User: The target is a ribosomal subunit interface protein from the Parcubacteria group, possibly just one domain of it.

Target sequence: MRVVLKQKNLAFTPAIREYADKKLVTPVRRIVGRGAADELVILEIEIARTTTHQRKGLVYYAEANVSWGKKLIRVEAQDQDIYAAIDALKDELEGRLKSLKEKSVSLNRKRARNAKQIIRQKM

Starting minibinder: MSEEDKRLVQRLVWVFYLRVGPFVLAGDFSDAEMRSVARRFMRRARRRNPGVVSEEIERAGTRLAFELLRALREMQRREEAQ

Predicted structure:
Amino acid sequence: MRVVLKQKNLAFTPAIREYADKKLVTPVRRIVGRGAADELVILEIEIARTTTHQRKGLVYYAEANVSWGKKLIRVEAQDQDIYAAIDALKDELEGRLKSLKEKSVSLNRKRARNAKQIIRQKM
Amino acid sequence: MSEEDKRLVQRLVWVFYLRVGPFVLAGDFSDAEMRSVARRFMRRARRRNPGVVSEEIERAGTRLAFELLRALREMQRREEAQ
């Protein structure tokens, strides 16, 4: 899995990077799993400090994007604390990835007979 | 290839389908992406089993795995068009 970090008006300090790795990268890598196909998954994490804002306290923004072939899962959050913004992403991202993976497994089971026939015939 | 080699290729592609198929079909990947995934899987199988999986078996397995994914993607696209 490729991980891309983006920032706007806020730097990935070692502390923020370690937190994003723990809360986002590691759980996503676990759901995506091992194998040849995981290298085609891109996890993009953006952090930002807003430049204009009427509401005080919600100055930090975090976003995660998971590219999965033609599928894109995007989650975002704002908070007064960048660590809290990152926390808000975790559960939603994991839920969407798990749901997509479950649908894929169901489809694979339905097509197992076709797969066996193709393997035999296309040799 | 020998008949034993052909059976090994088929077995490798079946394992590929079980382990990698759901992920690739869910993403609706391009031909180039599907071929790359198939090649990486078979290259890994060869690295883990160098006395069993030859370069010829790796190439045949990659071709068959790619053709499998392509056929299944076409079936999925036809079903979605109806």
């Amino acid at each position: 899995m490729r991980v891309v970090l983006k920032q706007k008006n806020l730097a990935f300090t070692p502390a923020i990077r370690e937190y994003a790795d723990k809360k986002l990268v590691t759980p996503v890598r676990r759901i995506v799993g091992r194998g040849a196909a995981d290298e085609l998954v891109i996890l993009e994490i953006e952090i930002a400090r807003t430049t204009t804002h009427q509401r005080k306290g919600l100055v930090y923004y975090a976003e995660a994007n998971v590219s999965w072939g033609k599928k894109l899962i995007r989650v975002e959050a704002q908070d007064q604390d960048i660590y809290a913004a990152i926390d808000a992403l975790k559960d939603e991202l994991e839920g969407r990835l798990k749901s997509l993976k479950e649908k894929s497994v169901s489809l694979n089971r339905k097509r197992a007979r076709n797969a066996k026939q193709i393997i035999r015939q296309k040799m | 290839m020998s008949e034993e080699d052909k059976r090994l290729v088929q077995r490798l592609v079946w394992v590929f389908y079980l382990r990698v198929g759901p992920f690739v079909l869910a993403g609706d990947f391009s031909d180039a992406e599907m071929r790359s995934v198939a090649r990486r899987f078979m290259r890994r199988a060869r690295r883990r089993n160098p006395g069993v999986v030859s370069e010829e078996i790796e190439r045949a397995g990659t071709r068959l795995a790619f053709e499998l994914l392509r056929a299944l993607r076409e079936m999925q696209r036809r079903e979605e068009a109806q």

Where is the site?

Advisor: Binder helices 1 and 3 lie along the target helix spanning Ser104 to Lys122. The end of helix 1, the following loop and helix 2 cover a patch around target Ala36, Leu40, Trp68 and Lys70. All structures and outcomes here are computed predictions, with no binding measured. Each step is compared with the reference, the best design so far.

User: What does p.Val37Ala do to the binder?

Advisor: It ranks level with the reference, which stays. In helix 2, valine rests against target Ala36, Ala37 and Leu40, while the smaller alanine only grazes Ala36 and Leu40. New contacts from binder Phe23 and Leu25 may compensate.

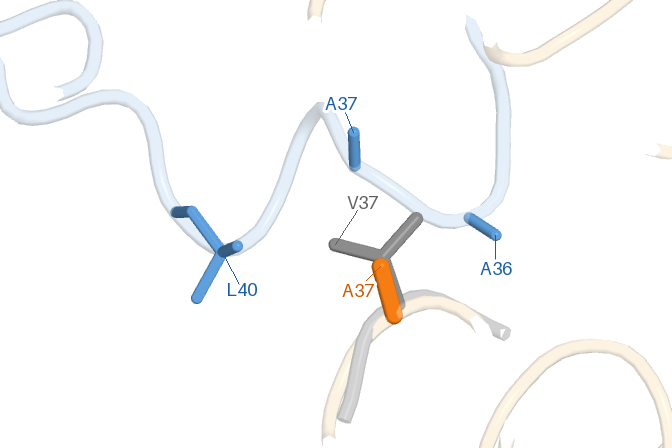
The p.Val37Ala site beside target Ala36, Ala37 and Leu40, with the old side chain gray, the new one orange and target residues blue. These views use one predicted model apiece and draw its polar contacts as dashes; some don't hold up in repeat predictions, and the text doesn't count them.

User: And p.Leu68Gln/p.Gln76Met/p.Glu79Gly?

Advisor: This is predicted to impair binding greatly and is dropped. In helix 3, Leu68 covers target Ala115, Ile118 and Ile119, but polar glutamine keeps only Ile119. Met76 reaches target Arg111, while Gly79 gives up the salt bridge to it. Either loss could matter.

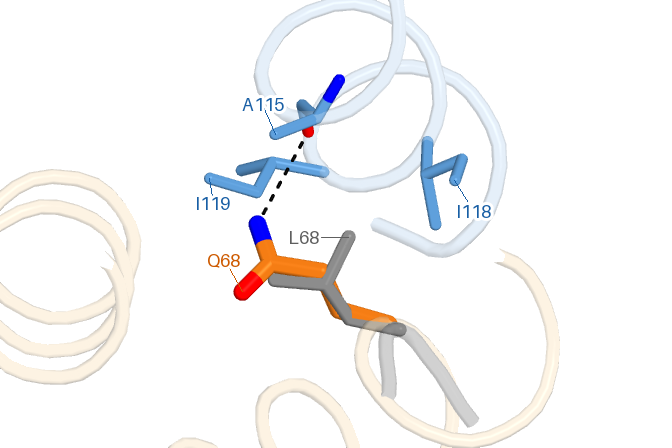
The p.Leu68Gln substitution with target Ala115, Ile118 and Ile119.

User: What about p.Trp14Ile/p.Gly27Phe/p.Phe29Asn?

Advisor: It ranks lower. Ile14 cannot span target Ala112, Lys116 and Ile119 as tryptophan does, and Asn29 loses the aromatic ring's fit against target Leu40, Trp68 and Gly69. Phe27 finds a hydrophobic patch, but glycine's backbone hydrogen bond with target Lys70 disappears.

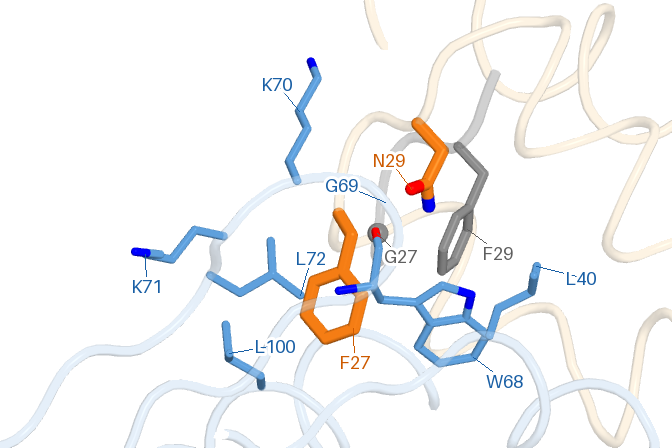
The p.Gly27Phe/p.Phe29Asn pair among target Leu40, Trp68, Gly69, Lys70, Lys71, Leu72 and Leu100.

User: How does p.Val24Asn/p.Val37Trp/p.Leu72Val fare?

Advisor: The modelled interface deteriorates. Asn24 meets target Ala37, and Trp37 hydrogen-bonds to the backbone of target Ala36 but leaves Leu40. The shorter Val72 no longer reaches target Ile118. Lost hydrophobic cover may outweigh the gains.

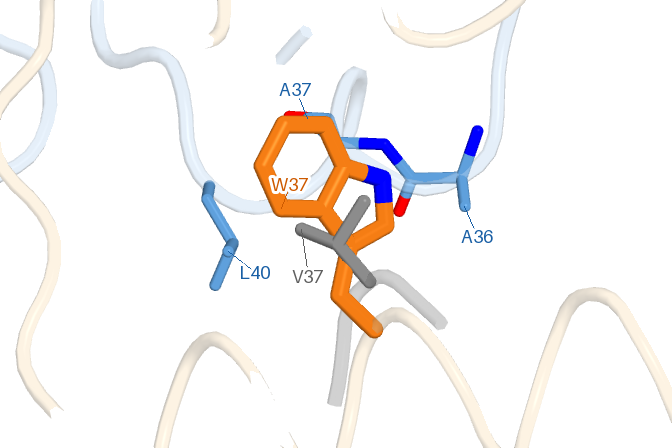
The p.Val37Trp substitution near target Ala36, Ala37 and Leu40.

User: What happens with p.Pro22Phe/p.Ala71Tyr/p.Leu72Ile?

Advisor: It is inferior by the score. Pro22 sits against target Ser104, Val105 and Asn108, whereas Phe22 meets Lys101. Tyr71 and Ile72 both leave target Ile118 for residues earlier in that helix. The whole binder shifts, perhaps to accommodate the new rings.

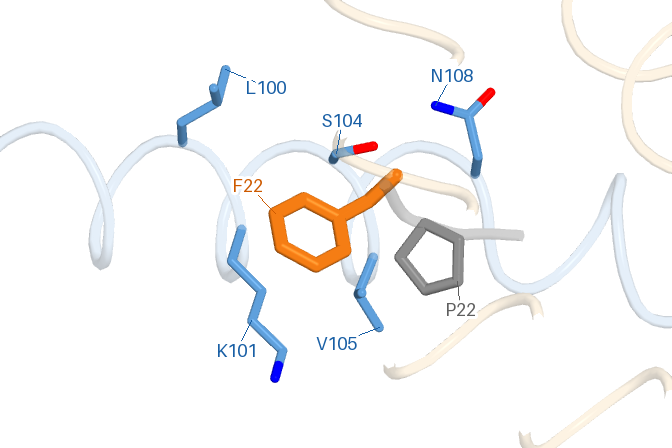
The p.Pro22Phe substitution with target Leu100, Lys101, Ser104, Val105 and Asn108.

User: And p.Arg40Lys/p.Arg44Leu/p.Leu68Ile?

Advisor: The ranking is essentially unchanged, so the reference stands. Lys40 preserves the salt bridge to target Glu39, and position 44 has little contact either way. Ile68 loses target Ala115 but still covers Ile118 and Ile119, suggesting that another branched hydrophobic residue can serve.

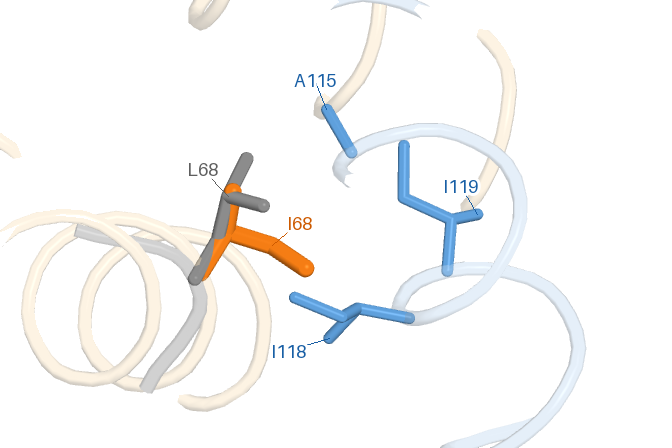
The p.Leu68Ile substitution facing target Ala115, Ile118 and Ile119.

User: What does p.Ala71Ile do alone?

Advisor: It is computed to be unfavorable. Isoleucine keeps target Ile118 and adds Lys122, but binder Tyr17 loses its hydrogen bond to the backbone of target Asn108. Extra bulk on helix 3 may disturb how helix 1 sits.

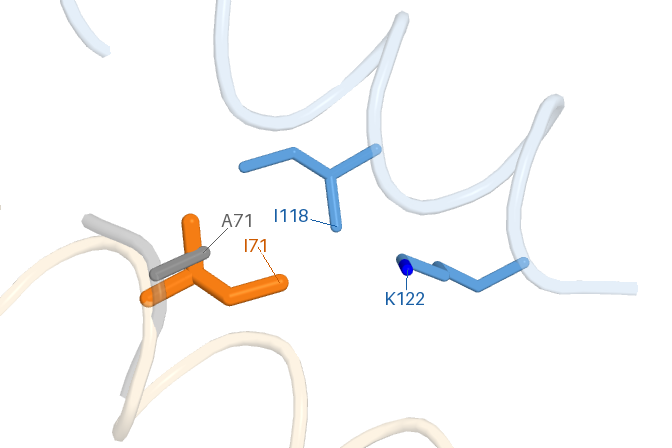
The p.Ala71Ile substitution beside target Ile118 and Lys122.

User: And p.Glu33Gln?

Advisor: The effect is neutral by the score, and it is not kept. Both side chains lie against target Leu40, a contact that needs no charge.

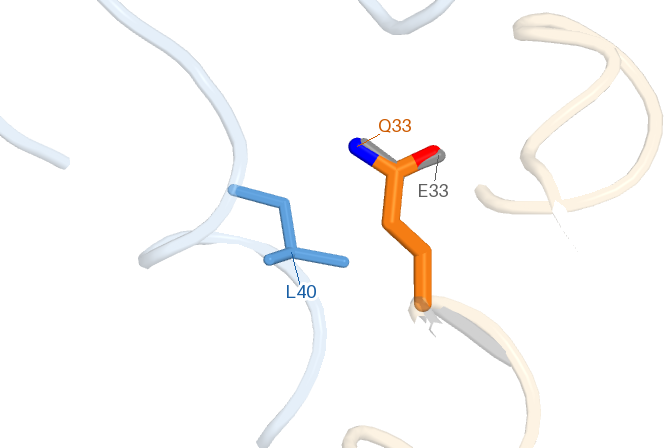
The p.Glu33Gln substitution next to target Leu40.

User: What about p.Pro22Gln/p.Gly27Leu/p.Asn49Arg?

Advisor: This ranks below the reference. Gln22 only brushes the target, and position 49 stays clear of it. Leu27 meets target Trp68, Lys71 and Leu100 but, like phenylalanine, forfeits the backbone bond with Lys70. Binder Tyr17 also loses its hold on target Asn108.

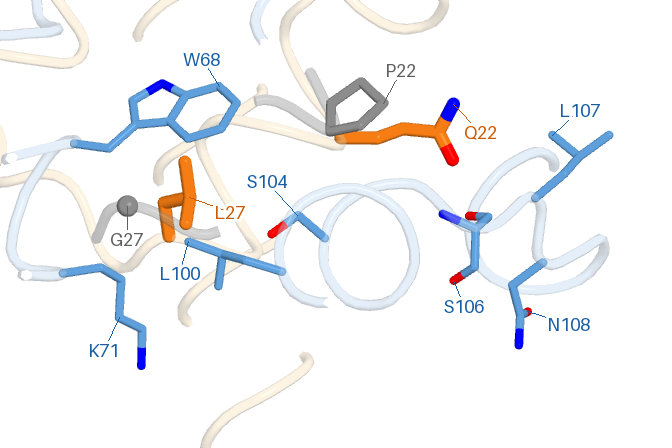
The p.Gly27Leu/p.Pro22Gln pair with target Trp68, Lys71, Leu100, Ser104, Ser106, Leu107 and Asn108.

User: How does p.Pro22Ala/p.Phe41Tyr/p.Arg44Asp fare?

Advisor: It is predicted to improve binding and becomes the reference. Ala22 stays against target Ser104 and Asn108 and adds a backbone hydrogen bond to Asn108, plausibly through the amide hydrogen that proline lacks. Tyr41 settles on target Ala36, while Asp44 makes no lasting contact. The credit cannot be divided among them.

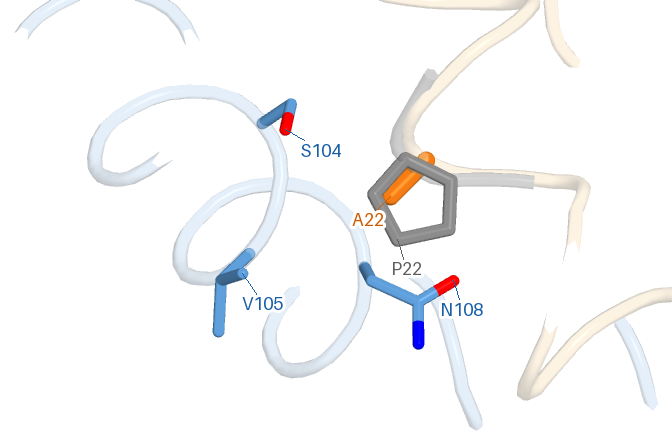
The p.Pro22Ala substitution near target Ser104, Val105 and Asn108.

User: What does p.Phe29Tyr do?

Advisor: The design ranks lower, so phenylalanine stays. Tyrosine keeps the ring contacts and adds hydrogen bonds to the backbone of target Leu40 and Gly69. However, binder Tyr17, Ala26 and Tyr41 each lose contact with a target residue, so satisfying the hydroxyl may cost fit elsewhere.

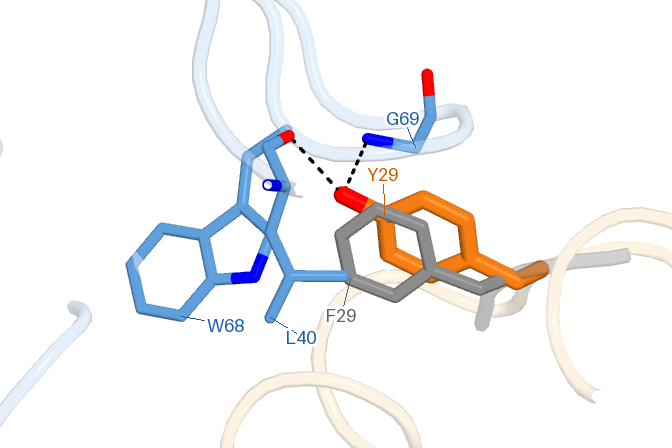
The p.Phe29Tyr substitution with target Leu40, Trp68 and Gly69.

User: And p.Trp14Phe/p.Phe29Tyr/p.Met75Glu?

Advisor: By the score, it is inferior. Phe14 retains tryptophan's partners, and Glu75 replaces methionine's contact with target Asn114 by a hydrogen bond. Tyr29 forms the same bonds as before, and binder Tyr17 and Ala26 suffer the same losses, so it may be responsible.

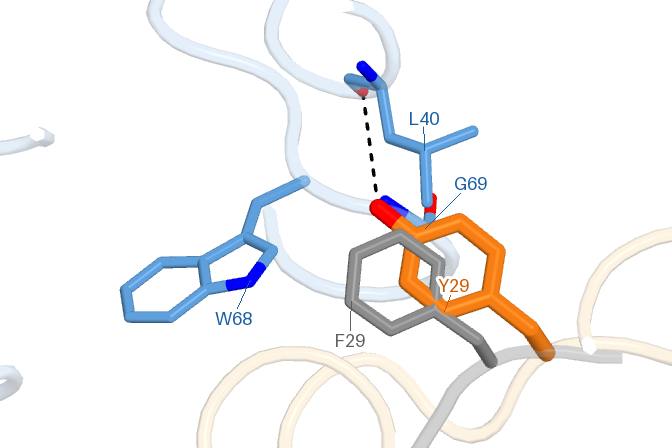
The p.Phe29Tyr site in this combination, beside target Leu40, Trp68 and Gly69.

User: What about p.Ala26Ile/p.Phe29Tyr/p.Ser36Arg?

Advisor: The modelled interface improves, making this the reference. Ala26 touches only target Ser104, while isoleucine also reaches Leu100 and Lys103, probably burying more nonpolar surface. Arg36 grazes target Leu40, and binder Leu18 gains a backbone bond to target Asn108. Tyr29 now sits without its extra hydrogen bonds. Since it is unfavorable alone, its companions more likely supply the gain.

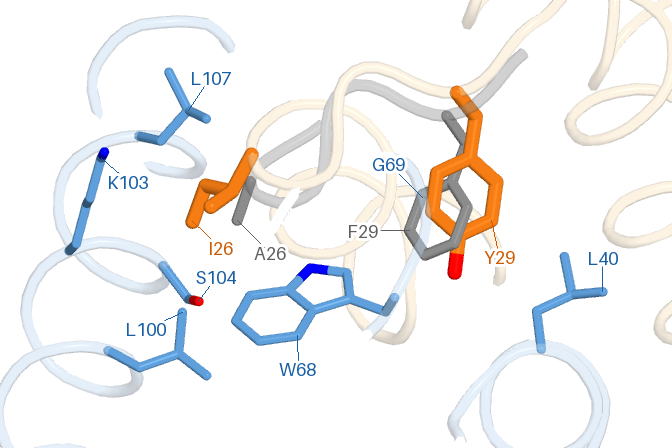
The p.Ala26Ile/p.Phe29Tyr pair among target Leu40, Trp68, Gly69, Leu100, Lys103, Ser104 and Leu107.

User: And p.Lys6Val?

Advisor: It ranks about equal and is set aside. Either side chain touches target Met123 at the edge of the site, where charge seems unimportant.

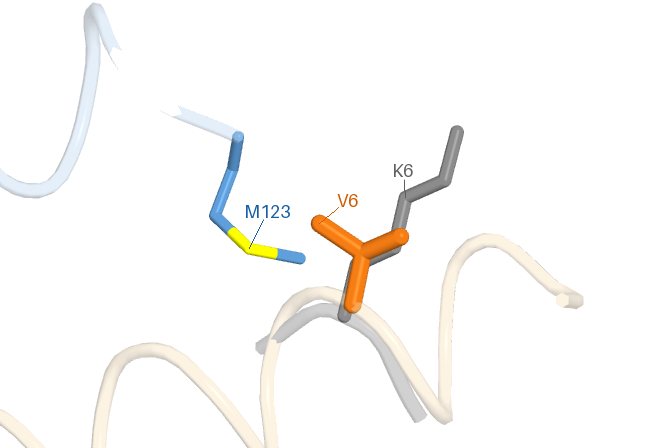
The p.Lys6Val substitution beside target Met123.

User: What does p.Ala22Gly do?

Advisor: It is computed to be favorable and is carried forward. Glycine gives up alanine's contacts with target Ser104 and Leu107 but keeps the backbone bond to Asn108. Binder Phe23 gains a backbone bond to target Ser104, suggesting that removing the methyl group lets the main chain approach more closely.

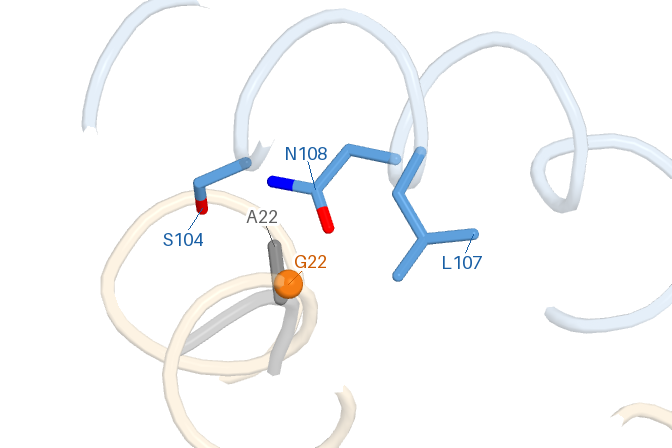
The p.Ala22Gly substitution with target Ser104, Leu107 and Asn108.

User: How about p.Gly22Gln/p.Tyr29Phe/p.Asp44Arg?

Advisor: It ranks far lower. The backbone bond from position 22 to target Asn108 vanishes, as do the bonds from binder Tyr17 and Leu18 to that residue. Positions 29 and 44 keep their contacts, so crowding by glutamine is the likeliest cause, though it is not isolated.

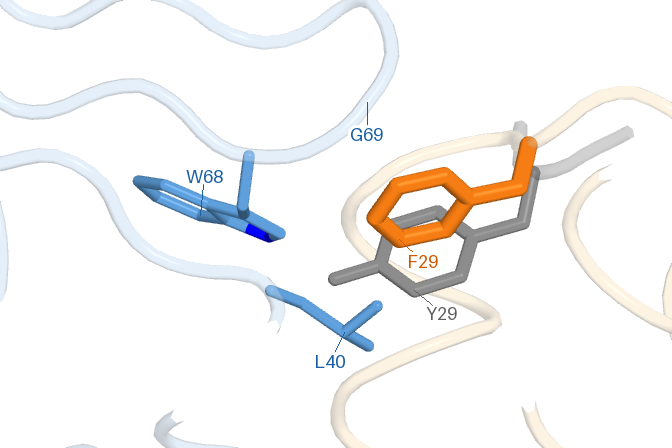
The p.Tyr29Phe substitution near target Leu40, Trp68 and Gly69.

User: And p.Tyr17Leu/p.Leu72Phe/p.Met75Ile?

Advisor: The modelled interface deteriorates sharply. Leu17 makes a backbone bond to target Asn108 but loses the ring's contacts with Asn108, Arg111 and Ala115. Phe72 spreads onto target Asn114 and Ala115, and Ile75 moves from Asn114 to Arg111. These apparently cannot make up for the missing tyrosine.

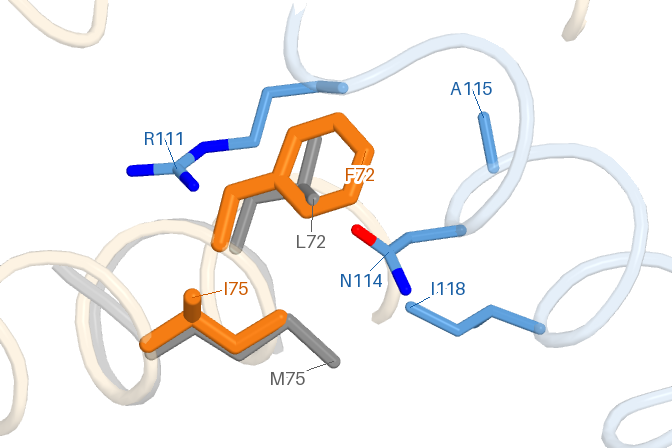
The p.Leu72Phe/p.Met75Ile pair with target Arg111, Asn114, Ala115 and Ile118.

User: Which design is best overall?

Advisor: The reference established by p.Ala22Gly. It ranks far above the start, has a confidently predicted interface, and carries p.Pro22Gly/p.Ala26Ile/p.Phe29Tyr/p.Ser36Arg/p.Phe41Tyr/p.Arg44Asp.

Final sequence: MSEEDKRLVQRLVWVFYLRVGGFVLIGDYSDAEMRRVARRYMRDARRRNPGVVSEEIERAGTRLAFELLRALREMQRREEAQ

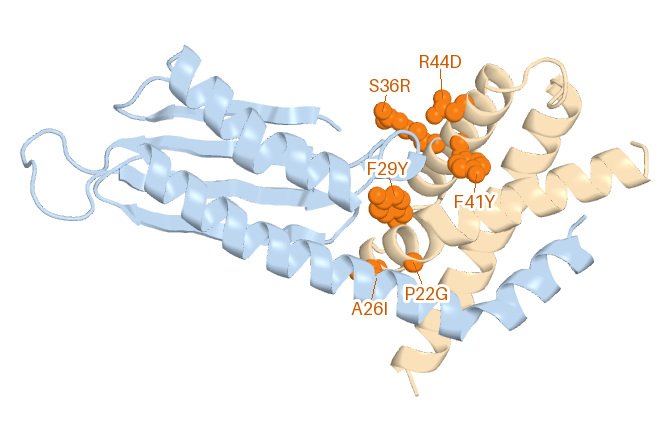
The final complex, with the target pale blue, the binder pale orange and side chains that differ from the start as orange spheres.

User: So what does this target want from a binder?

Advisor: The predictions favor a close backbone approach to target Ser104 and Asn108, with glycine at binder position 22, alongside Gly27 for the backbone bond with target Lys70. Around these they favor aromatic or branched side chains: binder Trp14, Tyr17 and Leu68 along the target face from Asn108 to Ile119, Ile26 against target Leu100, and rings at 23 and 29 against target Trp68. A positive charge at binder 40 pairs with target Glu39, and binder Glu79 pairs with target Lys110 and Arg111. Binder positions 6 and 33 appear tolerant.

The predictions disfavor extra bulk at binder 71 and, on evidence from combined substitutions, large side chains at 22 or 27, a polar residue at 68, and loss of the rings at 14, 17 or 29. They also give no reason to add a hydrogen bond that costs fit elsewhere.